# Mutating a nanobody against RNA 2',3'-cyclic phosphodiesterase

The target is RNA 2',3'-cyclic phosphodiesterase from Candidatus Azambacteria.

Target sequence: MYMTKRLFVSIALPIEWQDVLMNYCEQFPLKDVRWTSKENIHITACFLGDAEEERTGEIKEKLKELCVRTAPFSLAFEKISFAPPGMQARMVWAVFEESNAYRRLVEEMQKELQSFLAVEPHKEIIPHATLARFKNPALAQEIDITKTQCALSAFDVRSVELMESRLDPAGVRYEKLETFPLSAYA

Starting nanobody, numbered sequentially along the chain: DVQLVESGGGSVQAGGSLRLSCAASGRTSGFYSMAWFRQAPGKEREFVVAIGWTSGRASYADSVKGRFTISVDNAKDTVYLQMNSLKPEDTAVYYCAAIIYPDHRREDADYWGLGTQVTVSS

This is the structural model for those sequences.
């Protein structure tokens, strides 16, 4: 018998951004949405899926090796928008500006962790944090969620976190397993 | 837009086999993966299996490993679920799902089919 953990690698947002993002969204009549709890708001850098518990150590070693050779970088907030882009909307995202550093980190992470991926790496790399999910796409047609501006600027990404996702009766819960500093110097 | 249509459900005696199909239409080139979920009466919807849209790599729930096999035919934009050694516990409505933006949660997907009934009698 073996145990598995549902794993992902995340980038945390500044803690003060949690309230700013939720307060921005409160000004819109968003009905029948499932909100991400403030403490769970994050950017997913890599989704690993179900991993055998005894292989978690290999994942941590590869993340450590990658992160010690990655310099910290900045992500600039762009906008709140309905998502996914170019498709029928089912989410609300905090979207960040394109970043070559973020793209390289994600691509390297996918390559180094390829043997642990449950499914294929995602081809489109858009830095974002999911704020809400909903079932009725008419919401995105009736509300212009970009109507006003969210006053956020940029933050430094100085670490990534290996996270476990657990489903409780009360909803999804994320547990931090380890933090990996980005410790290379540019 | 994306539409998913399941077929192949039905009734079978325990130990039997069924093959489900899920035909996808619309903008399928952006798919990350497809999955099957199931929901028995009075229970929460549960994950059964996922398959990478391009890679064909599959991940199975423990309860179906060794009995169920998923495959993808990208020429037909269709996913198949071969269900062997069926048990009464496999009785459920089976839903096809498409994932564009993977979520570390198992219970959600970007598109859902309407479901097909599978009944396994003892």
């Amino acid at each position: 018998m073996y145990m598995t953990k549902r794993l992902f690698v995340s980038i945390a947002l500044p803690i003060e951004w949690q309230d700013v993002l939720m307060n921005y969204c409160e000004q819109f009549p968003l009905k029948d949405v499932r909100w991400t709890s403030k403490e769970n708001i994050h950017i997913t850098a890599c989704f690993l899926g179900d991993a055998e518990e005894e292989r978690t150590g290999e994942i941590k070693e590869k993340l450590k090796e990658l992160c010690v050779r990655t310099a910290p970088f900045s992500l600039a907030f762009e906008k709140i928008s309905f998502a996914p882009p170019g498709m029928q909307a089912r989410m609300v995202w905090a979207v960040f500006e394109e970043s070559n550093a973020y793209r390289r980190l994600v691509e390297e992470m996918q390559k180094e962790l390829q043997s642990f991926l449950a499914v294929e790496p995602h081809k489109e790399i858009i830095p974002h944090a999911t704020l809400a999910r909903f079932k009725n796409p008419a919401l995105a047609q009736e509300i212009d969620i970009t109507k006003t501006q969210c006053a956020l600027s940029a933050f430094d990404v100085r670490s990534v976190e290996l996270m476990e996702s657990r489903l409780d009766p009360a909803g999804v819960r994320y547990e931090k397993l380890e933090t990996f500093p980005l410790s290379a110097y540019a | 837009d994306v539409q998913l249509v399941e077929s192949g459900g039905g009734s079978v005696q325990a130990g039997g086999s069924l093959r489900l199909s899920c035909a996808a239409s619309g903008r399928t080139s952006g798919f990350y993966s497809m999955a099957w979920f199931r929901q028995a009466p009075g229970k929460e919807r549960e994950f059964v299996v996922a398959i990478g849209w391009t890679s064909g790599r599959a991940s199975y729930a423990d309860s179906v490993k060794g009995r169920f096999t998923i495959s993808v035919d990208n020429a037909k934009d269709t996913v198949y679920l071969q269900m062997n050694s069926l048990k009464p516990e496999d009785t459920a409505v089976y839903y096809c799902a498409a994932i564009i933006y993977p979520d570390h949660r198992r219970e959600d997907a970007d598109y859902w089919g309407l479901g097909t009934q599978v009944t396994v009698s003892s």

Every structure and effect described here comes from a computer prediction of the complex, not from measurement.

## Design 1: P102T

Per the model, P102T weakens binding relative to the parent sequence, here the starting nanobody. Pro102, in the binder's CDR3, rests against target Phe47 and His122, whereas the threonine mutant cannot be placed reliably. Proline restricts the backbone and offers a nonpolar ring, and either property may matter. The parent sequence stays.

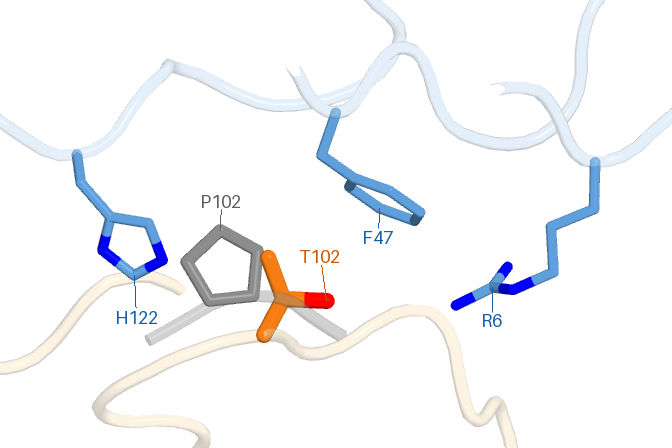
P102T with target Arg6, Phe47 and His122, showing the old side chain in gray, the new one in orange and target residues in blue. Throughout, dashed lines are the polar contacts of just the one model drawn; some don't hold up in repeat predictions, and the text doesn't count them.

## Design 2: R106D

By the model's reckoning, the R106D variant is a far weaker binder than the parent sequence. Arg106 in CDR3 forms a salt bridge with target Asp50 and lies against target Arg6 despite their shared charge. The mutant's position is uncertain, but a short acidic side chain would plausibly lose that packing and repel Asp50. Arginine is retained.

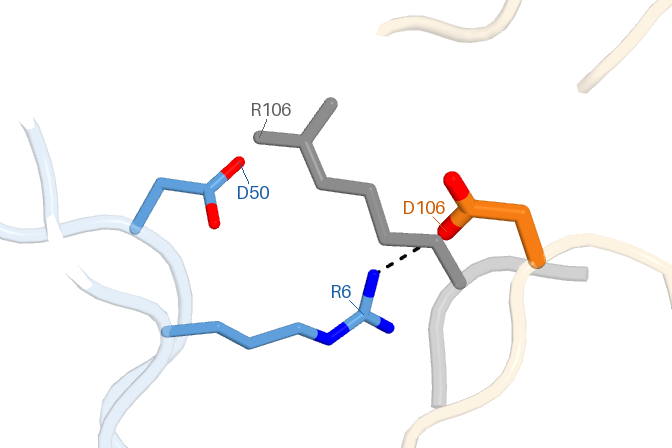
R106D with target Arg6 and Asp50.

## Design 3: G52N

With G52N, predicted binding comes out much weaker than for the parent sequence. Gly52 in CDR2 only grazes target Val119 and Glu120, and the mutant yields no dependable complex. A residue with little contact can still matter: glycine may leave needed room or permit a particular backbone shape. The mutation is dropped.

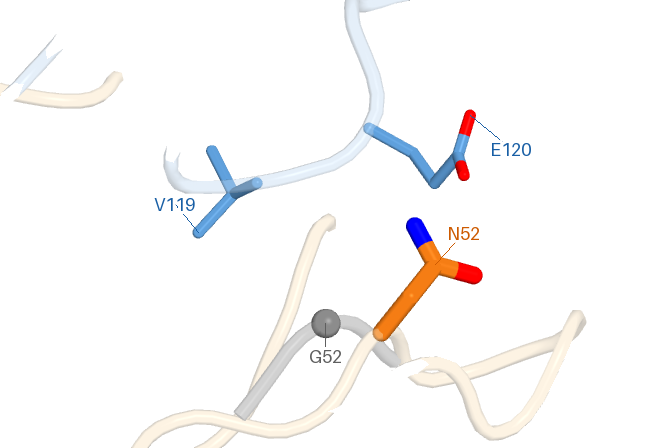
G52N with target Val119 and Glu120.

## Design 4: P102L

The P102L mutant looks like a step backward in predicted binding. Leucine could in principle replace proline's nonpolar contact with target Phe47 and His122, yet no convincing arrangement emerges. Since polar and nonpolar replacements both lose ground, the ring's shape or rigidity probably counts. Proline stays.

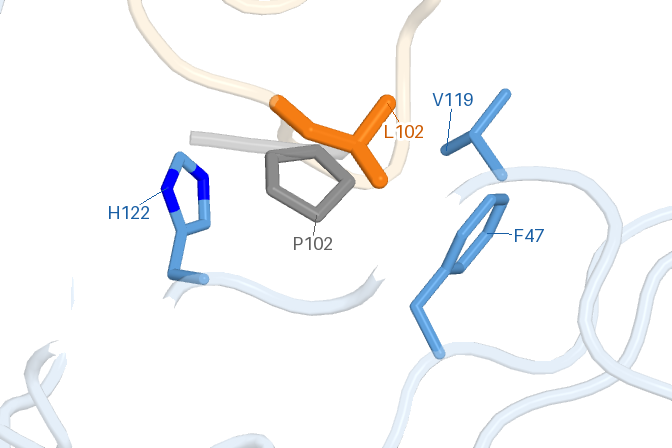
P102L with target Phe47, Val119 and His122.

## Design 5: R105E

Under R105E, interaction with the target is expected to be essentially unaffected. Arg105 in CDR3 touches target Arg34 and Val172, close to the like charges of Arg34 and Arg133. Glutamate forms a salt bridge with Arg34, keeps the Val172 contact and hydrogen-bonds to target Tyr174.

However, binder Arg106 loses its salt bridge to target Asp50, and binder Thr54 loses a hydrogen bond to target Glu120. Gains and losses may cancel, and the parent sequence stands.

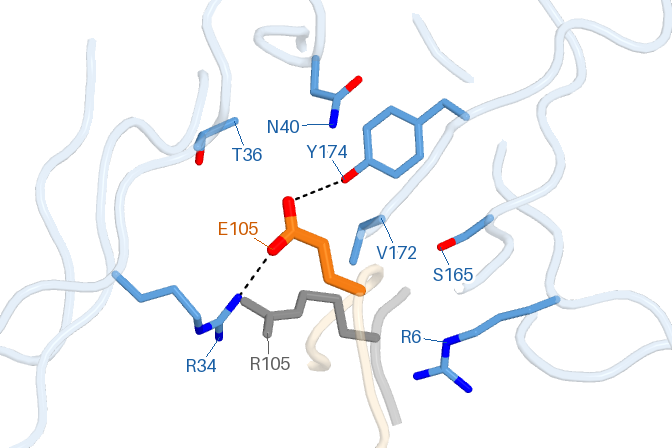
R105E with target residues including Arg34, Val172 and Tyr174.

## Design 6: S59M

Modelled binding after S59M moves neither up nor down appreciably. Ser59 in CDR2 hardly reaches target Asp50, while the longer methionine lies against both Asp50 and Ala118. A nonpolar side chain is a poor partner for a carboxylate, which may be why the extra contact earns nothing. Serine is kept.

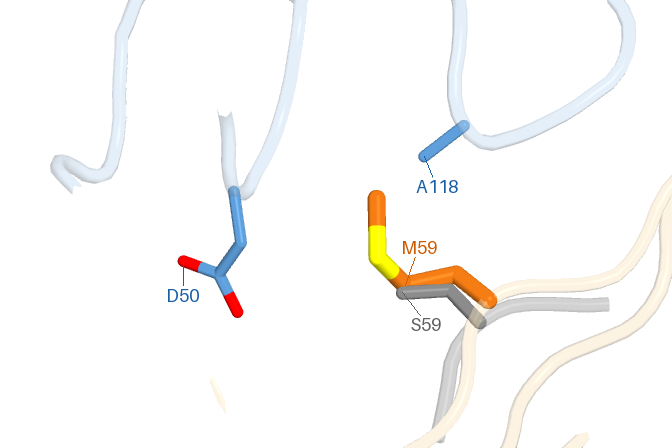
S59M with target Asp50 and Ala118.

## Design 7: G52W

The model rates the G52W variant a weaker binder than the parent sequence. A large indole replaces the glycine beside target Val119 and Glu120, and the binding geometry becomes uncertain. Tryptophan costs less than the smaller asparagine, so crowding alone is an incomplete explanation. Glycine remains.

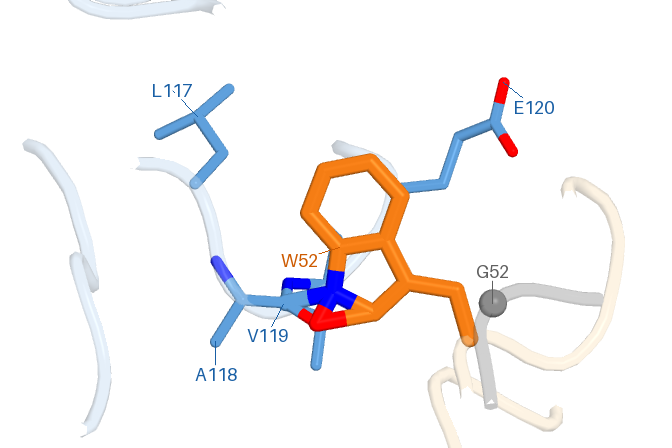
G52W with target Leu117, Ala118, Val119 and Glu120.

## Design 8: G30H

With G30H, computed binding comes out stronger than for the parent sequence. Gly30 in CDR1 has no consistent partner, but histidine reaches target Glu124, resting against it and forming a hydrogen bond. An imidazole donor suits a carboxylate, and this probably helps extend the interface. Binder Arg27 also gains contact with target Met87, and binder Tyr101 with target His128. This design becomes the parent sequence.

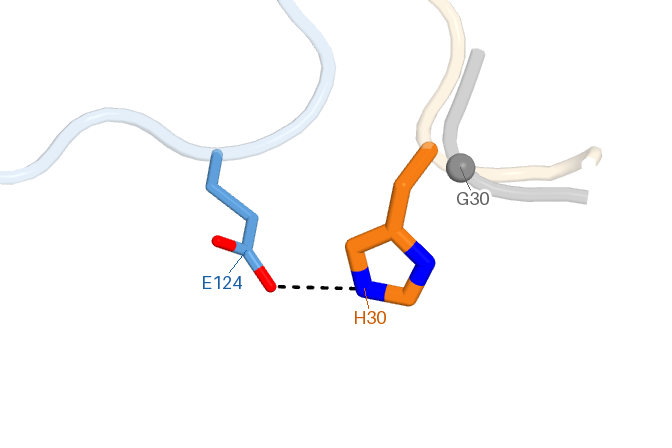
G30H with target Glu124.

## Design 9: Y111N

Y111N looks like a large step backward in the prediction. Tyr111 in CDR3 lies against target Met87, and with asparagine the model cannot settle on a complex. Aromatic rings pair well with methionine, so a small amide probably gives up useful nonpolar contact, and perhaps support for CDR3 itself. Tyrosine is retained.

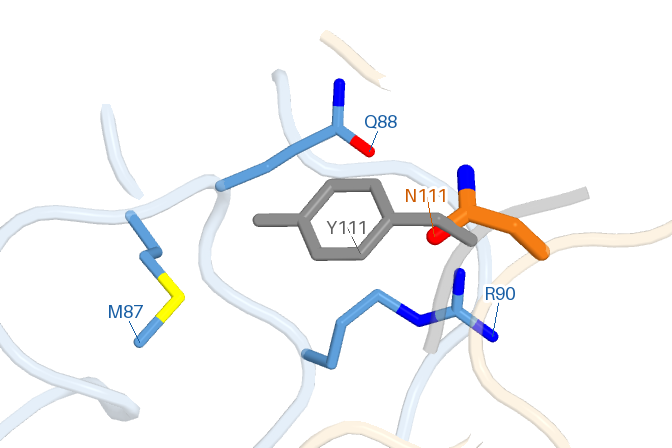
Y111N with target Met87, Gln88 and Arg90.

## Design 10: G52R

Under G52R, interaction with the target is predicted to be strongly disfavoured. Gly52 just brushes target Glu120, an apparently attractive partner for arginine, but no trustworthy placement results. Complementary charge does not seem to make up for losing glycine. The parent sequence is unchanged.

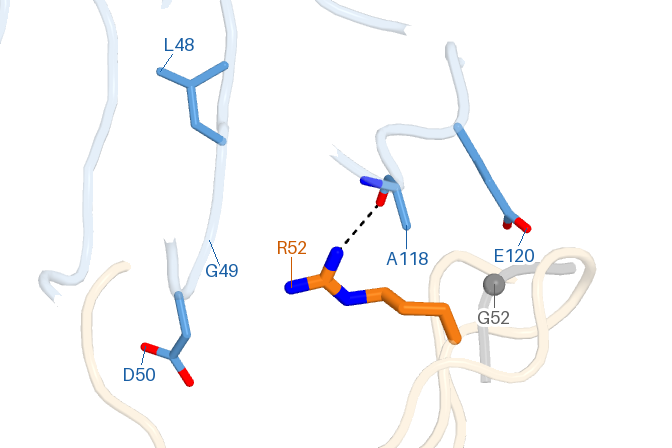
G52R with target residues including Asp50, Ala118 and Glu120.

## Design 11: T54N

Per the model, binding after T54N moves downward. Thr54 in CDR2 hydrogen-bonds to target Glu120 through both backbone and side chain, and also to target Lys123. Asparagine merely touches Glu120. Both residues are polar, so the loss probably reflects the geometry of these bonds. Threonine stays.

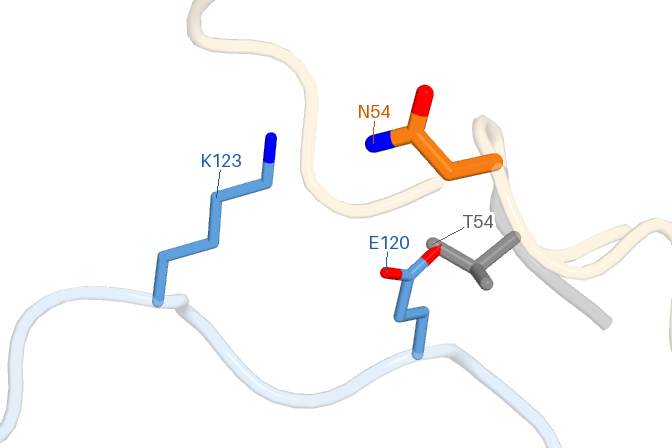
T54N with target Glu120 and Lys123.

## Design 12: Y101W

By the model's reckoning, the Y101W variant binds about as well as the parent sequence. Tyr101 in CDR3 sits among target Pro84, Met91, Trp93, His122 and His128, with a backbone hydrogen bond to target Arg133. Tryptophan gives up Pro84 and that bond, keeps the rest and reaches target Glu124 and Ile126.

Binder Pro102 meanwhile loses contact with target Phe47. The pocket seems to accept either aromatic ring, with some rearrangement, and tyrosine is kept.

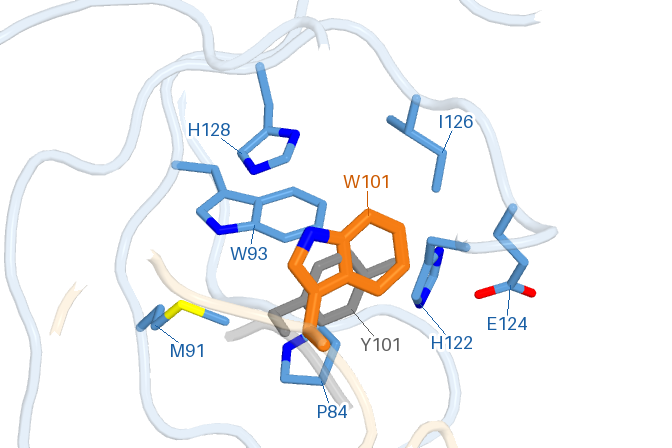
Y101W with target residues including Pro84, Met91, Trp93, His122 and His128.

## Design 13: Y101N

With Y101N, predicted binding comes out far weaker than for the parent sequence. Of tyrosine's partners on the target, asparagine keeps only Met91, and binder Ile100 loses its backbone hydrogen bond to target His122. Read alongside the tryptophan result, this suggests the pocket needs a large ring to fill it. The mutation is dropped.

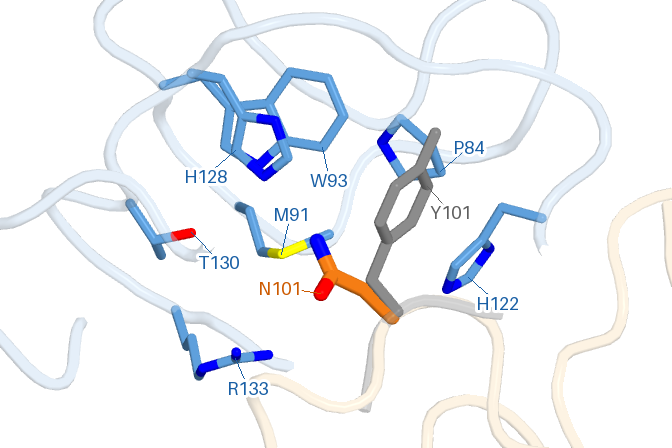
Y101N with target residues including Met91, Trp93, His122 and His128.

## Design 14: E107Y

The E107Y mutant looks like an improvement in modelled binding. Glu107 in CDR3 makes only glancing contact with target Leu167, whereas tyrosine hydrogen-bonds to target Asp50. Replacing a negative charge with a hydroxyl donor plausibly suits this acidic neighbour.

Binder Ser29 and His30 also gain contact with target Lys123, although binder Asp108 loses its salt bridge to target Arg34. The parent sequence now carries G30H+E107Y.

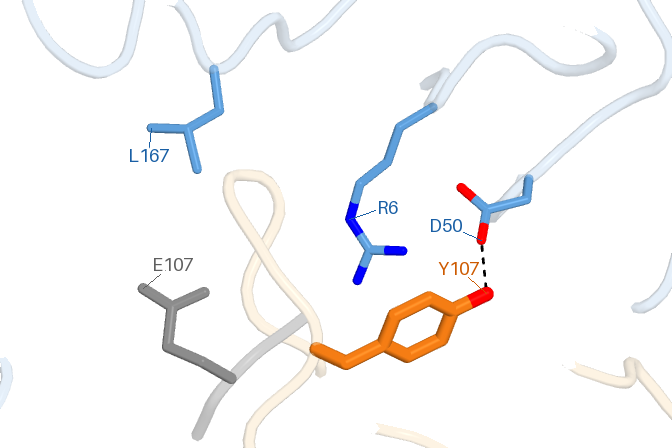
E107Y with target Arg6, Asp50 and Leu167.

## Design 15: I100V

Under I100V, interaction with the target is expected to be favoured. At this CDR3 position, isoleucine and valine both touch target Met87 and form a backbone hydrogen bond to target His122, so the local contacts do not explain the gain.

Elsewhere, binder Asp110 gains a salt bridge with target Arg133, and binder Arg27 meets target Gly86. Removing one carbon may let the loops settle differently. Valine joins the parent sequence.

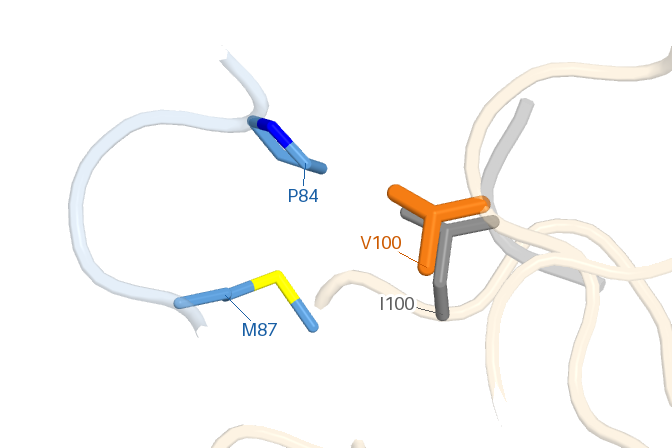
I100V with target Pro84 and Met87.

## Design 16: F31Y

Per the model, binding drops sharply after F31Y. Phe31 in CDR1 rests on target Met87, but tyrosine scarcely touches it. The added hydroxyl may fit poorly here and shift the loop: binder Arg27 and His30 lose contact with target Gly86 and Lys123, respectively. Both gain polar interactions with target Glu124, apparently without compensating. Phenylalanine stays.

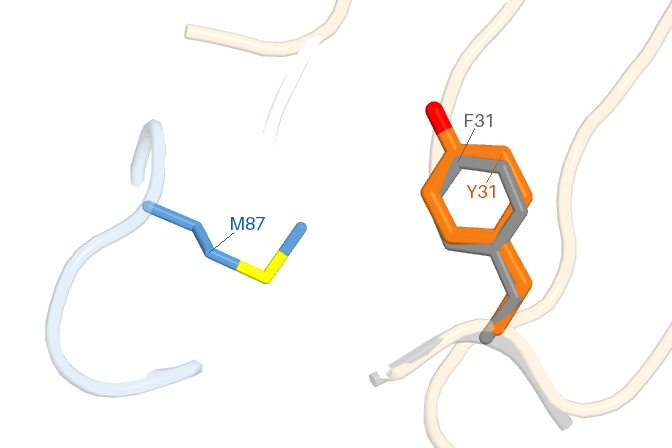
F31Y with target Met87.

## Design 17: P102D

The model judges the P102D variant a much weaker binder than the parent sequence. Pro102 now lies against target Phe47, and its backbone hydrogen-bonds to target Arg133. The aspartate mutant cannot be placed with confidence. Besides losing the ring, it would put a charge against an aromatic surface, which may explain the heavier penalty than for threonine or leucine. Proline is retained.

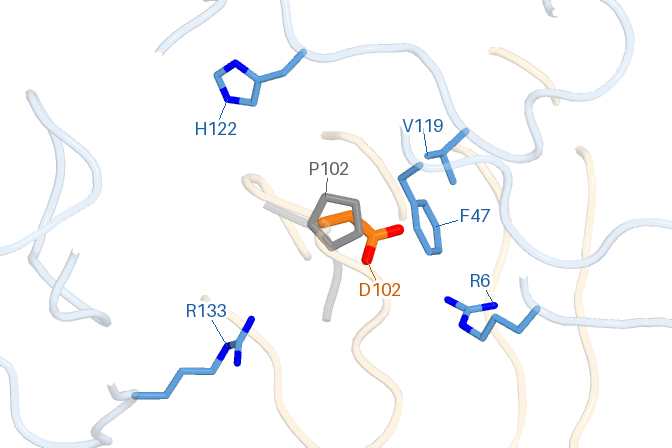
P102D with target residues including Phe47, His122 and Arg133.

## Design 18: G52H

With G52H, computed binding comes out far weaker than for the parent sequence. Glycine's slight contact with target Glu120 gives way to an unreliable complex. Amide, aromatic and basic side chains all lose ground here, suggesting a need for glycine's backbone freedom or lack of a side chain. The parent sequence stands.

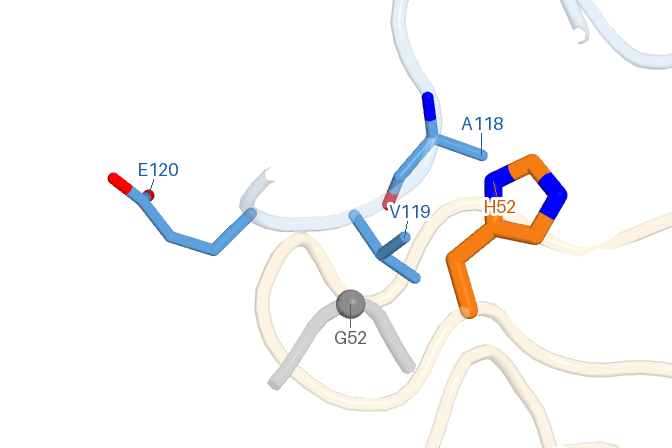
G52H with target Ala118, Val119 and Glu120.

## What this target wants from a binder

The best design overall carries G30H+I100V+E107Y. It is predicted to bind far better than the starting nanobody, with a confidently modelled interface.

Final sequence: DVQLVESGGGSVQAGGSLRLSCAASGRTSHFYSMAWFRQAPGKEREFVVAIGWTSGRASYADSVKGRFTISVDNAKDTVYLQMNSLKPEDTAVYYCAAIVYPDHRRYDADYWGLGTQVTVSS

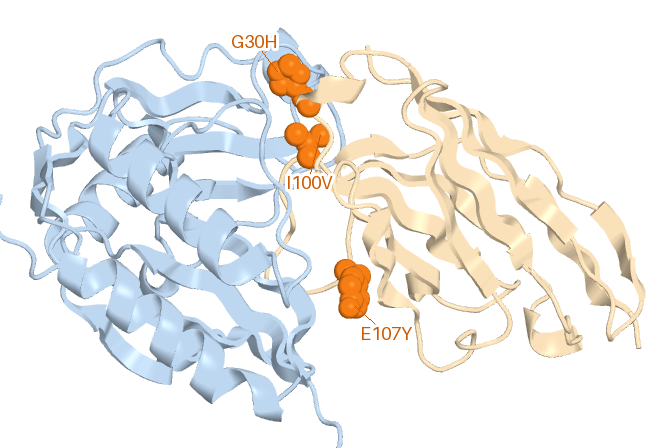
The whole final complex, with the target in pale blue, the binder in pale orange and side chains that differ from the start as orange spheres.

The predictions favour an interface centred on CDR3. Binder position 101 needs a large aromatic ring against target Met91, Trp93, His122 and His128, and position 102 does best with proline against target Phe47. Binder His104 lies among target Phe8, Phe47 and Tyr174 and hydrogen-bonds to target His42 and Thr44. It looks central, although no mutation tests it.

Around target Met87, the model prefers binder Phe31, Val100 and Tyr111, all offering nonpolar surface. It favours binder Arg106 and Tyr107 near target Asp50, with the tyrosine supplying a hydrogen bond, and binder Gly52 and Thr54 beside target Glu120. Histidine beats glycine at binder position 30, though in the final complex it rests on target Lys123 rather than bonding to Glu124.

The predictions argue against replacing binder Gly52 or Pro102, shrinking the aromatics at 101 and 111 to asparagine, swapping Thr54 for asparagine, adding a hydroxyl to Phe31, or reversing the charge at 106. Positions 59 and 105 tolerate the mutations tried, but new contacts there bring no predicted gain.